Side-chain swaps in a nanobody modelled against an actinomycete cupin

The target was a cupin from Actinomycetes, possibly a single domain of a larger protein. Its site took in several strands, a short helix and the surrounding loops, including the N-terminal segment.

Target sequence: MRAEEPAFDPEQDRWQVMTFHVETDEDVHGDHWEIHTEADEVVSCLTGGIRLFLHPERPGEPEEGTSLTPGTAVIVPRGRWHRIALDAPGDIMSVTLPRGSRLERRASA

The binder was a 115-residue nanobody with this starting sequence: QLQLVESGGGLVQAGGSMRLSCAASRNIINMEMGWHRQAPGKQRELVAKIYRDTINYADSVKGRFTISRDNTKNTVYLQMNSLKVEDTAVYYCAAYDPMTFVEYWGQGTQVTVSS

A model of the two together, with the target as the first chain:
Amino acid sequence: MRAEEPAFDPEQDRWQVMTFHVETDEDVHGDHWEIHTEADEVVSCLTGGIRLFLHPERPGEPEEGTSLTPGTAVIVPRGRWHRIALDAPGDIMSVTLPRGSRLERRASA
Amino acid sequence: QLQLVESGGGLVQAGGSMRLSCAASRNIINMEMGWHRQAPGKQRELVAKIYRDTINYADSVKGRFTISRDNTKNTVYLQMNSLKVEDTAVYYCAAYDPMTFVEYWGQGTQVTVSS
Repeated sequence: MRAEEPAFDPEQDRWQVMTFHVETDEDVHGDHWEIHTEADEVVSCLTGGIRLFLHPERPGEPEEGTSLTPGTAVIVPRGRWHRIALDAPGDIMSVTLPRGSRLERRASA
Repeated sequence: QLQLVESGGGLVQAGGSMRLSCAASRNIINMEMGWHRQAPGKQRELVAKIYRDTINYADSVKGRFTISRDNTKNTVYLQMNSLKVEDTAVYYCAAYDPMTFVEYWGQGTQVTVSS
């Protein structure tokens, strides 16, 4: 549940460059899909390891996975739902525009 | 989903102290945590926020309020000293996840400072 927010405004038009230390799948929001609608996203692995999955565009197709090891990055196209799985604890970097971004819980059982 | 539950509000005399707590339902290590307040008839305003080692305070509370966090307990605190009648408001705990740009808000706790 998201509370009413009158004084905190996330609609910034500025690119965000952030690093995160991640130890668990919860830290990378592994149980959610994320989408950025107004810009592509660069996701980089600085240490550790992650996989980035794109939600399939057609029903029944497998998720598209890309492994990221330290020093590598992937560009996530705007308008594509994606998620991250953690292979090894470490640091990752994200570069994107926050405006229009959404998060949805994965339908898993 | 992240749930935030504030506690510790109530009635206090001017000049007194009070400590607010905000319990989070999951780890908050990568979150920007903050306290906002809304007095009757006024816009909600930032009181204090903390991200990693960076802390910011509203000018009106500098030197009197201290924000802190205990990541092992998934809890954020606001220590309020030298309270003034003007500090009377509903205080809200807030979290911002810079990875997903999602905001989370608690339901608020009333602080009333009497003269």

All structures and effects on binding were computed, and none was measured in an experiment. Each design added two swaps to the current lead, the best variant up to that point, and the swaps were kept only if it ranked higher. The starting nanobody served as the first lead, although it could not be placed on the target with confidence.

All told, the R52T/M99F variant was predicted to bind the target more weakly than the start. It removed a positive charge from CDR2 and put a rigid ring in place of a flexible side chain in CDR3. Neither nanobody had a reliable binding geometry, so contacts could not explain the decline.

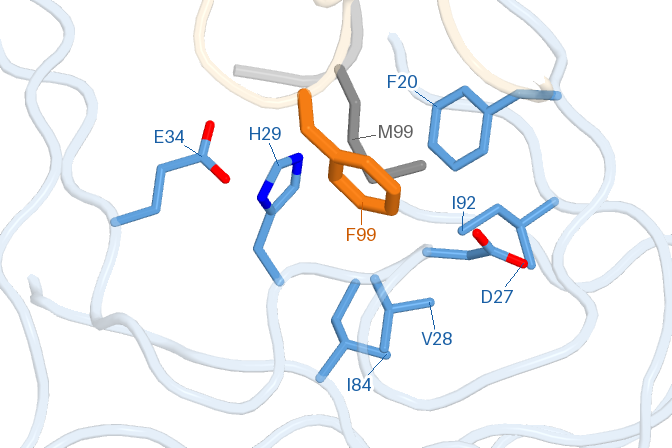
Binder swap M99F, with the old side chain in gray, the new one in orange, and target residues including F20, V28 and H29 in blue. Each close-up shows one of several predicted models, with close polar atoms joined by dashes; the text counts only contacts that most of the models share.

Per the model, R52Y/F101L probably impaired recognition of the target. The same CDR2 arginine became a neutral aromatic residue, while a CDR3 phenylalanine became a smaller aliphatic one. Placement on the target was again too uncertain to interpret, and the start remained the current lead.

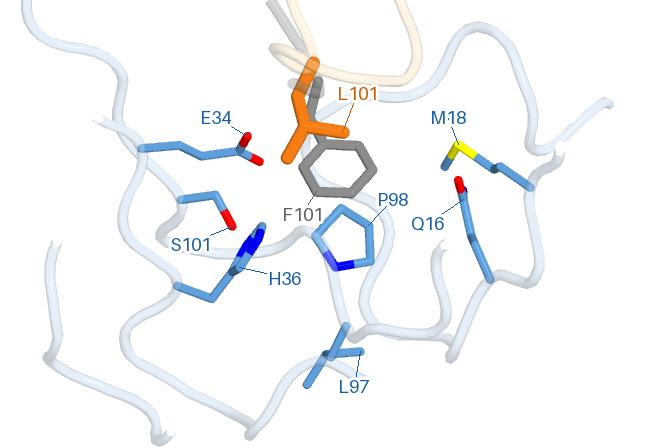
Binder swap F101L near target Q16, H36, P98 and S101.

With N27R/Y51K, the predicted interaction was reinforced, and this design became the current lead. The nanobody now took up a well-defined position. R27 in CDR1 formed salt bridges with target E23 and D27, and K51 in CDR2 lay against target M18. Pairing a positive side chain with two acidic ones was a plausible source of the gain, though neither swap was tested alone.

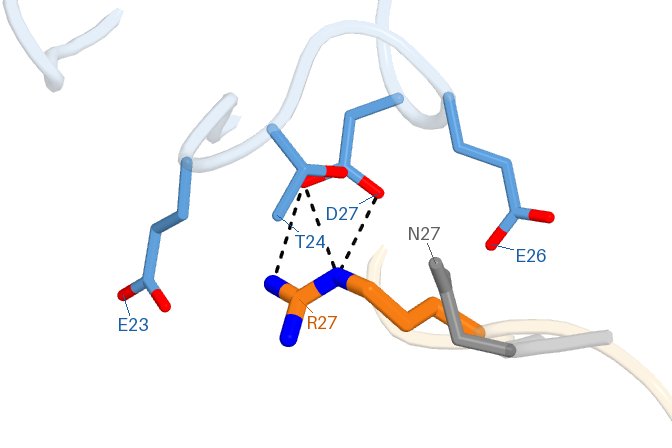
Binder swap N27R with target E23, T24, E26 and D27.

The modelled complex with the binder bearing R52K/M99V was likely looser than with the current lead. Binder R52 had hydrogen-bonded to the backbone of target T19, whereas lysine only grazed that strand despite having the same charge. The shorter valine at binder position 99 still met target F20 and H29 but no longer reached V28. Nearby, binder D97 lost its hydrogen bond to target H29.

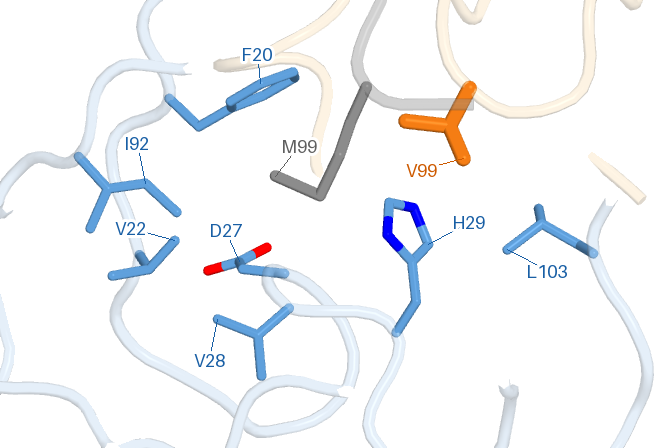
Binder swap M99V among target F20, D27, V28 and H29.

R26Y/G34M, when placed in the current lead, seemed unfavorable to predicted binding. Binder R26 had formed a salt bridge with target E26, and tyrosine found no lasting contact to replace it. Binder M34 rested against target F8, which glycine had hardly reached, but binder E32 lost its contact with that ring and binder H36 lost its hold on target A7. The added bulk may have displaced the target's N-terminal segment.

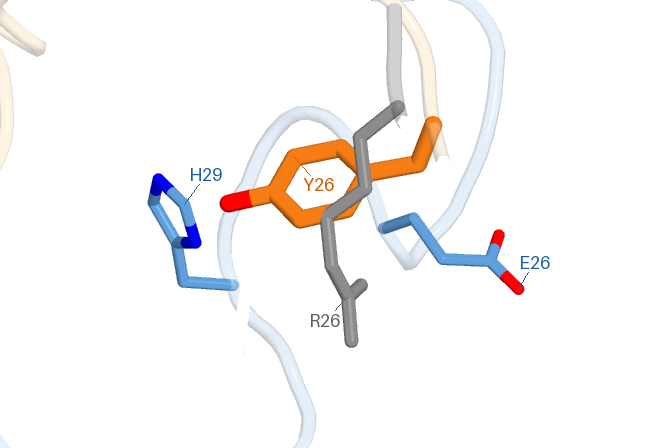
Binder swap R26Y beside target E26 and H29.

Under R26Q/E103D, computed binding to the target was worse. Glutamine removed the charge that had paired with target E26. Aspartate shortened binder E103, which had lain along target P6, A7 and F8 and hydrogen-bonded to the backbone of the latter two. The variant could not be positioned reliably, so the fate of these contacts was unknown.

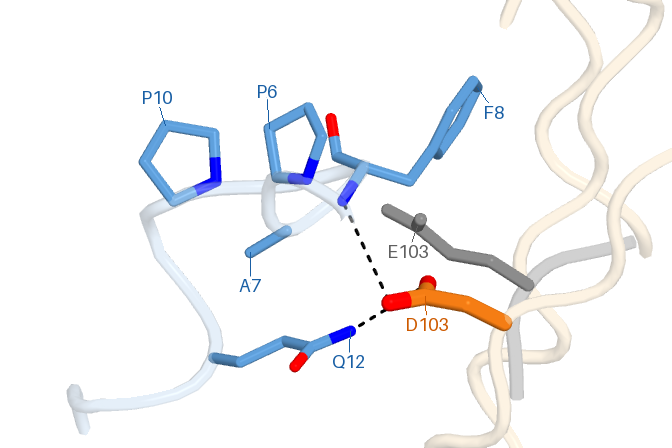
Binder swap E103D near target P6, A7 and F8.

Overall, the R27K/F101I variant was expected to bind more weakly than the current lead. Binder R27 had bridged target E23 and D27, and binder F101 had rested on target T96, P98 and S101. Lysine lacks arginine's broad hydrogen-bonding head, and isoleucine lacks a flat ring. Either difference could have mattered, but there was no dependable geometry to inspect.

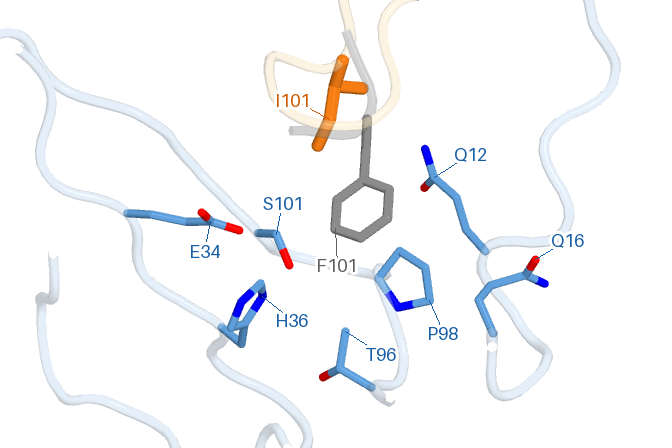
Binder swap F101I among target Q16, H36, T96, P98 and S101.

Per the model, K51F/P98Y greatly enhanced recognition of the target, and this design became the current lead. Binder F51 met target M18 as lysine had, but offered a nonpolar ring better suited to methionine. Binder Y98 kept proline's contacts with target M18 and F20, and added both packing and a hydrogen bond from its own backbone to target Q16.

CDR1 contacts changed too: binder R26 gained a salt bridge with target D31, and the backbone of binder R27 bonded to target E26. Binder I29 left target H21, and binder E103 lost its bond to target F8. Fuller aromatic coverage of the strand probably helped, although the two swaps' shares could not be separated.

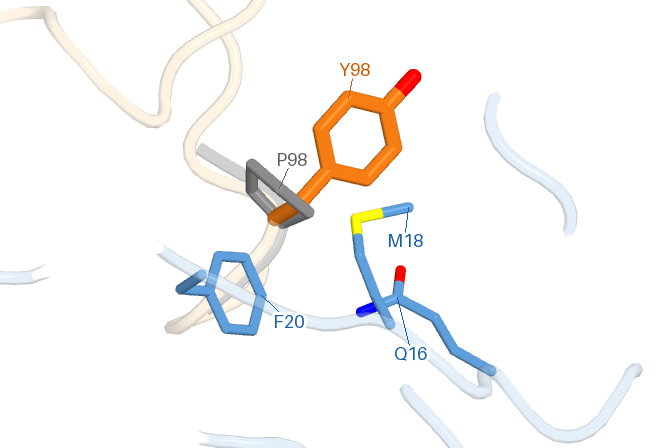
Binder swap P98Y with target Q16, M18 and F20.

The complex with the binder bearing E32Q/E103D was predicted to be about as tight as with the current lead, which was retained. Binder Q32 added a hydrogen bond to the backbone of target F8. Binder D103 gave up target P6 and A7 and sat near the like charge of target D9, while binder K49 replaced binder H36 in bonding to the target A7 backbone. Gains and losses appeared to cancel.

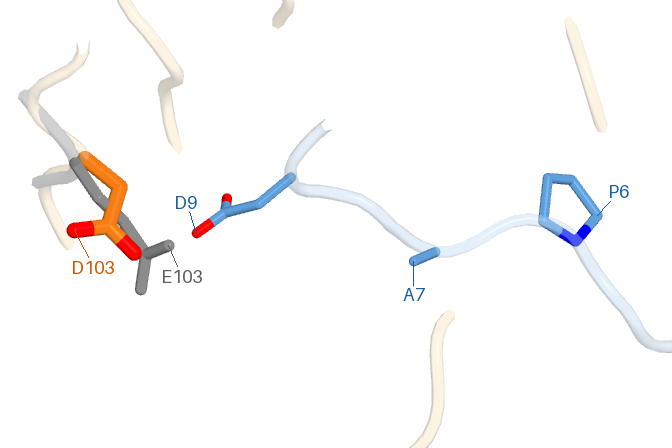
Binder swap E103D beside target P6, A7 and D9.

In the current lead, A94Y/F101L appeared unfavorable to modelled binding. The small binder A94 had fitted against target F8, but tyrosine made no stable contact, and binder E32 and H36 lost target F8 and A7, respectively. Binder L101 retained target T96, P98 and S101 but fell short of target Q16 and H36, which phenylalanine had also covered.

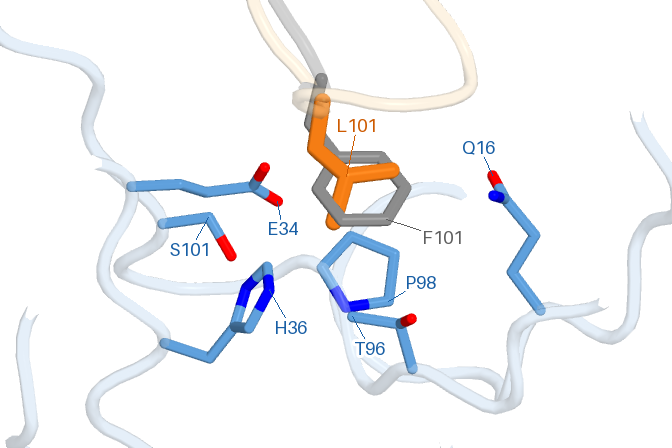
Binder swap F101L with target Q16, H36, T96, P98 and S101.

Under T100F/E103S, predicted binding was worse. Binder F100 kept threonine's contacts with target H29 and L103 and extended to target H32 and E34. Binder S103 hydrogen-bonded to target D9 but released target P6 and A7, and binder H36 and W105 also lost that alanine. Similar losses had been tolerated in E32Q/E103D, so the contacts did not fully explain the result.

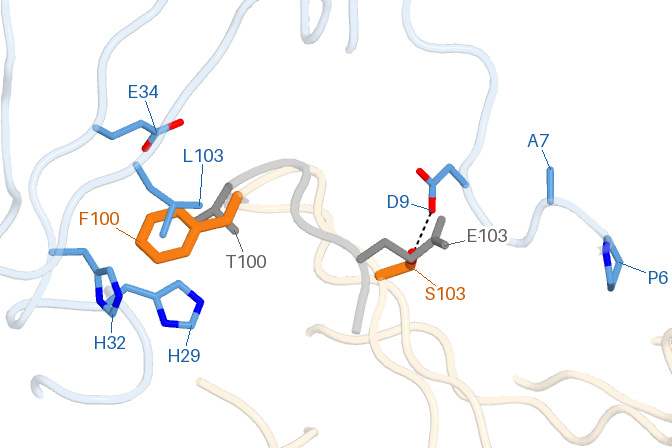
Binder swaps T100F/E103S with target P6, A7, D9, H29, H32, E34 and L103.

All told, the A94Q/M99K variant bound more weakly in the model. Binder K99 gained a salt bridge with target E34 and kept target F20, V28 and H29, though not D27. Binder Q94 reproduced the losses at target A7 and F8 seen with tyrosine. Two chemically different residues giving the same pattern suggested that position 94 had room only for a small side chain.

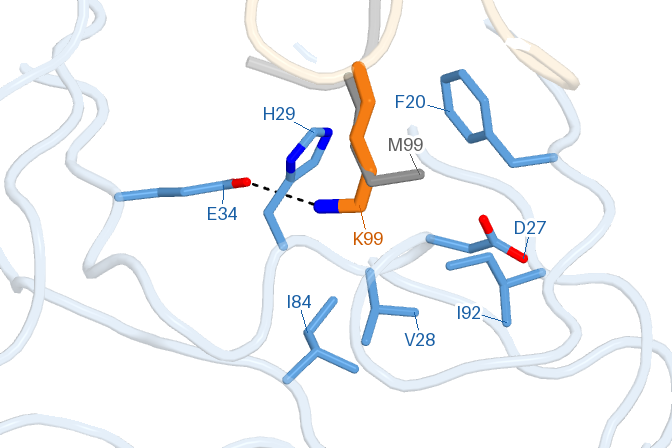
Binder swap M99K among target F20, D27, V28, H29 and E34.

According to the model, N30V/F101N severely impaired recognition of the target. Binder N30 had touched target F20 and hydrogen-bonded to the backbone of target H21. Valine, whose side chain cannot form that bond, scarcely met the strand. The small, polar N101 kept only target P98 from the broad patch under phenylalanine, so two separate anchors were probably weakened at once.

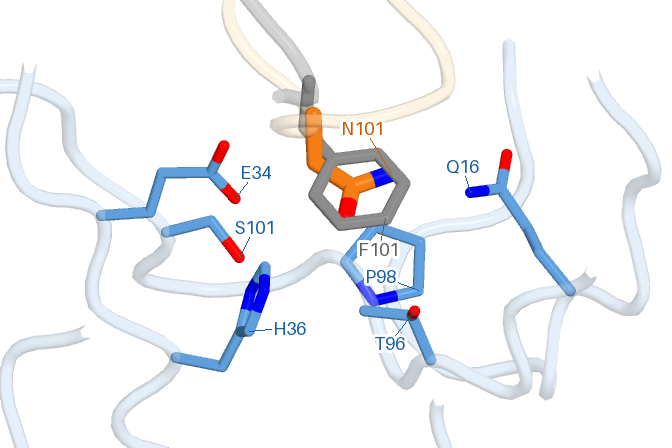
Binder swap F101N near target Q16, H36, T96, P98 and S101.

Due to R26K/Y98T, the computed interaction was sharply undermined. Binder K26 still touched target E26 but lost the salt bridges to target E26 and D31 and lay near the positive target R105. Binder T98 preserved the backbone hydrogen bond to target Q16 without the packing across target Q16, M18 and F20. Keeping the charge and the backbone bond was apparently not enough.

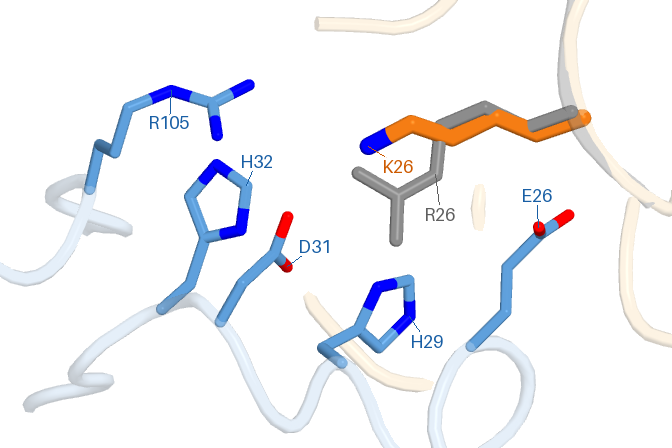
Binder swap R26K beside target E26, D31 and R105.

The predicted complex with the binder bearing M33F/T100W was likely looser than with the current lead. Binder residue 33 only brushed target F8 in either form. Binder W100 added a hydrogen bond to target H29 and contact with target H32, but binder R26, R27 and F101 lost interactions with target D31, E26 and H36, respectively. The large ring may have gained its contacts at its neighbors' expense.

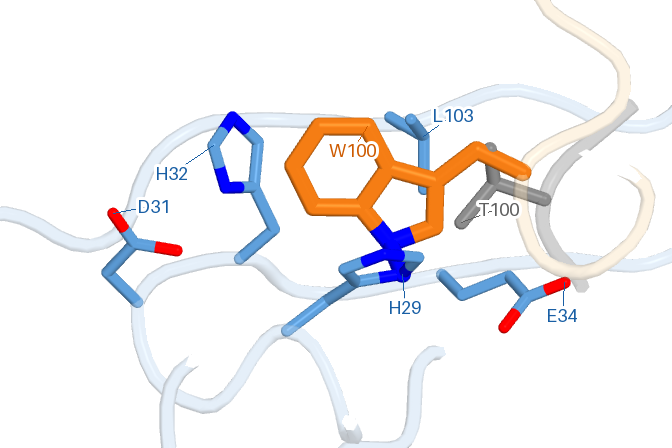
Binder swap T100W among target H29, H32 and L103.

R26N/R52M seemed to work against computed binding when placed in the current lead. Binder N26 stayed against target E26 but, being neutral, formed no salt bridges. Binder M52 lost the hydrogen bond to the target T19 backbone and held no other contact. Both positions appeared to rely on arginine's guanidinium group.

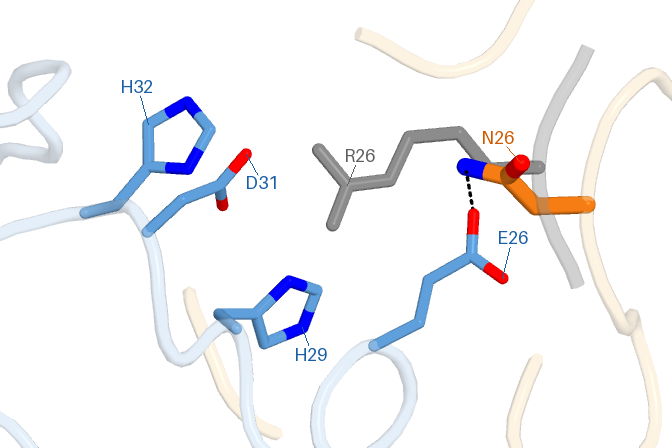
Binder swap R26N with target E26, H29, D31 and H32.

Under A95V/F101Y, binding was expected to be worse. Binder residue 95 remained at the fringe of target F8. Binder Y101 hydrogen-bonded to target T96 and, through its backbone, to target Q12, but no longer lay against target Q16. The new bonds may not have repaid the cost of burying a hydroxyl, or valine may have strained the nanobody; the contacts did not settle this.

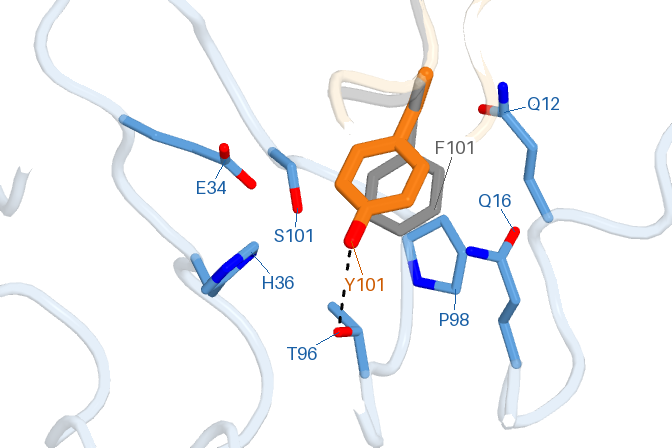
Binder swap F101Y among target Q12, Q16, H36, T96, P98 and S101.

On balance, the R26N/M99Q variant was predicted to bind more weakly. Binder N26 again lacked the salt bridges to target E26 and D31. Binder Q99 formed hydrogen bonds with target H29 and the target D27 backbone but lost methionine's nonpolar contact with target V28. The added polar contacts apparently did not offset the combined losses.

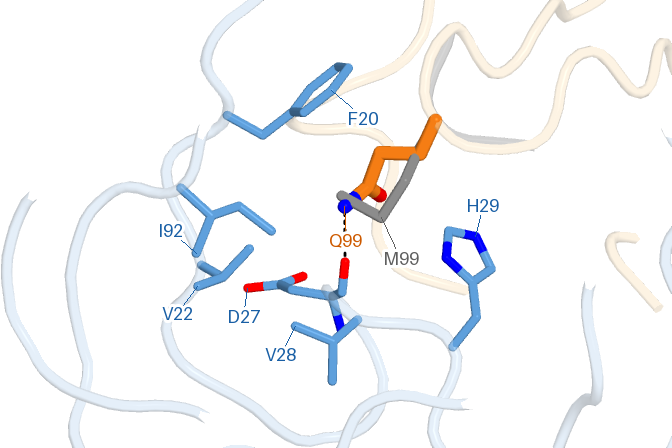
Binder swap M99Q near target F20, D27, V28 and H29.

The best design overall was N27R/Y51F/P98Y relative to the start, with position 51 having passed through lysine. It ranked far above the start and had a confidently predicted interface.

Final sequence: QLQLVESGGGLVQAGGSMRLSCAASRRIINMEMGWHRQAPGKQRELVAKIFRDTINYADSVKGRFTISRDNTKNTVYLQMNSLKVEDTAVYYCAAYDYMTFVEYWGQGTQVTVSS

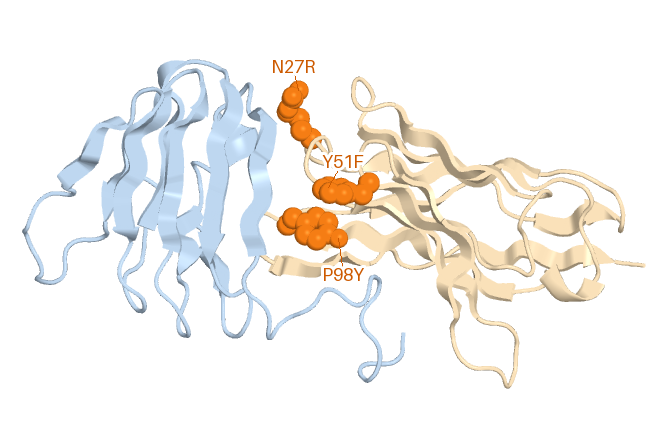
The whole final complex, with the target in pale blue, the binder in pale orange, and the side chains that differ from the start as orange spheres.

The predictions favor a binder that meets this target's acidic patch with arginines and its exposed strand with aromatic rings. In CDR1, R26 and R27 pair with target E23, E26, D27 and D31. Binder F51 and Y98 together cover target Q16, M18 and F20, while binder N30 and R52 hydrogen-bond to that strand's backbone. In CDR3, the preferred residues are a flexible, nonpolar methionine at 99 against target F20, V28 and H29, a phenylalanine at 101 reaching from target Q16 to P98, and a small alanine at 94 beside target F8.

The predictions disfavor replacing these arginines, even with lysine, enlarging binder positions 94 or 100, or trading the rings at 98 and 101 for small polar residues. Because swaps came in pairs, these preferences are inferences. Extra contacts repeatedly failed to improve predicted binding when established ones were lost alongside them.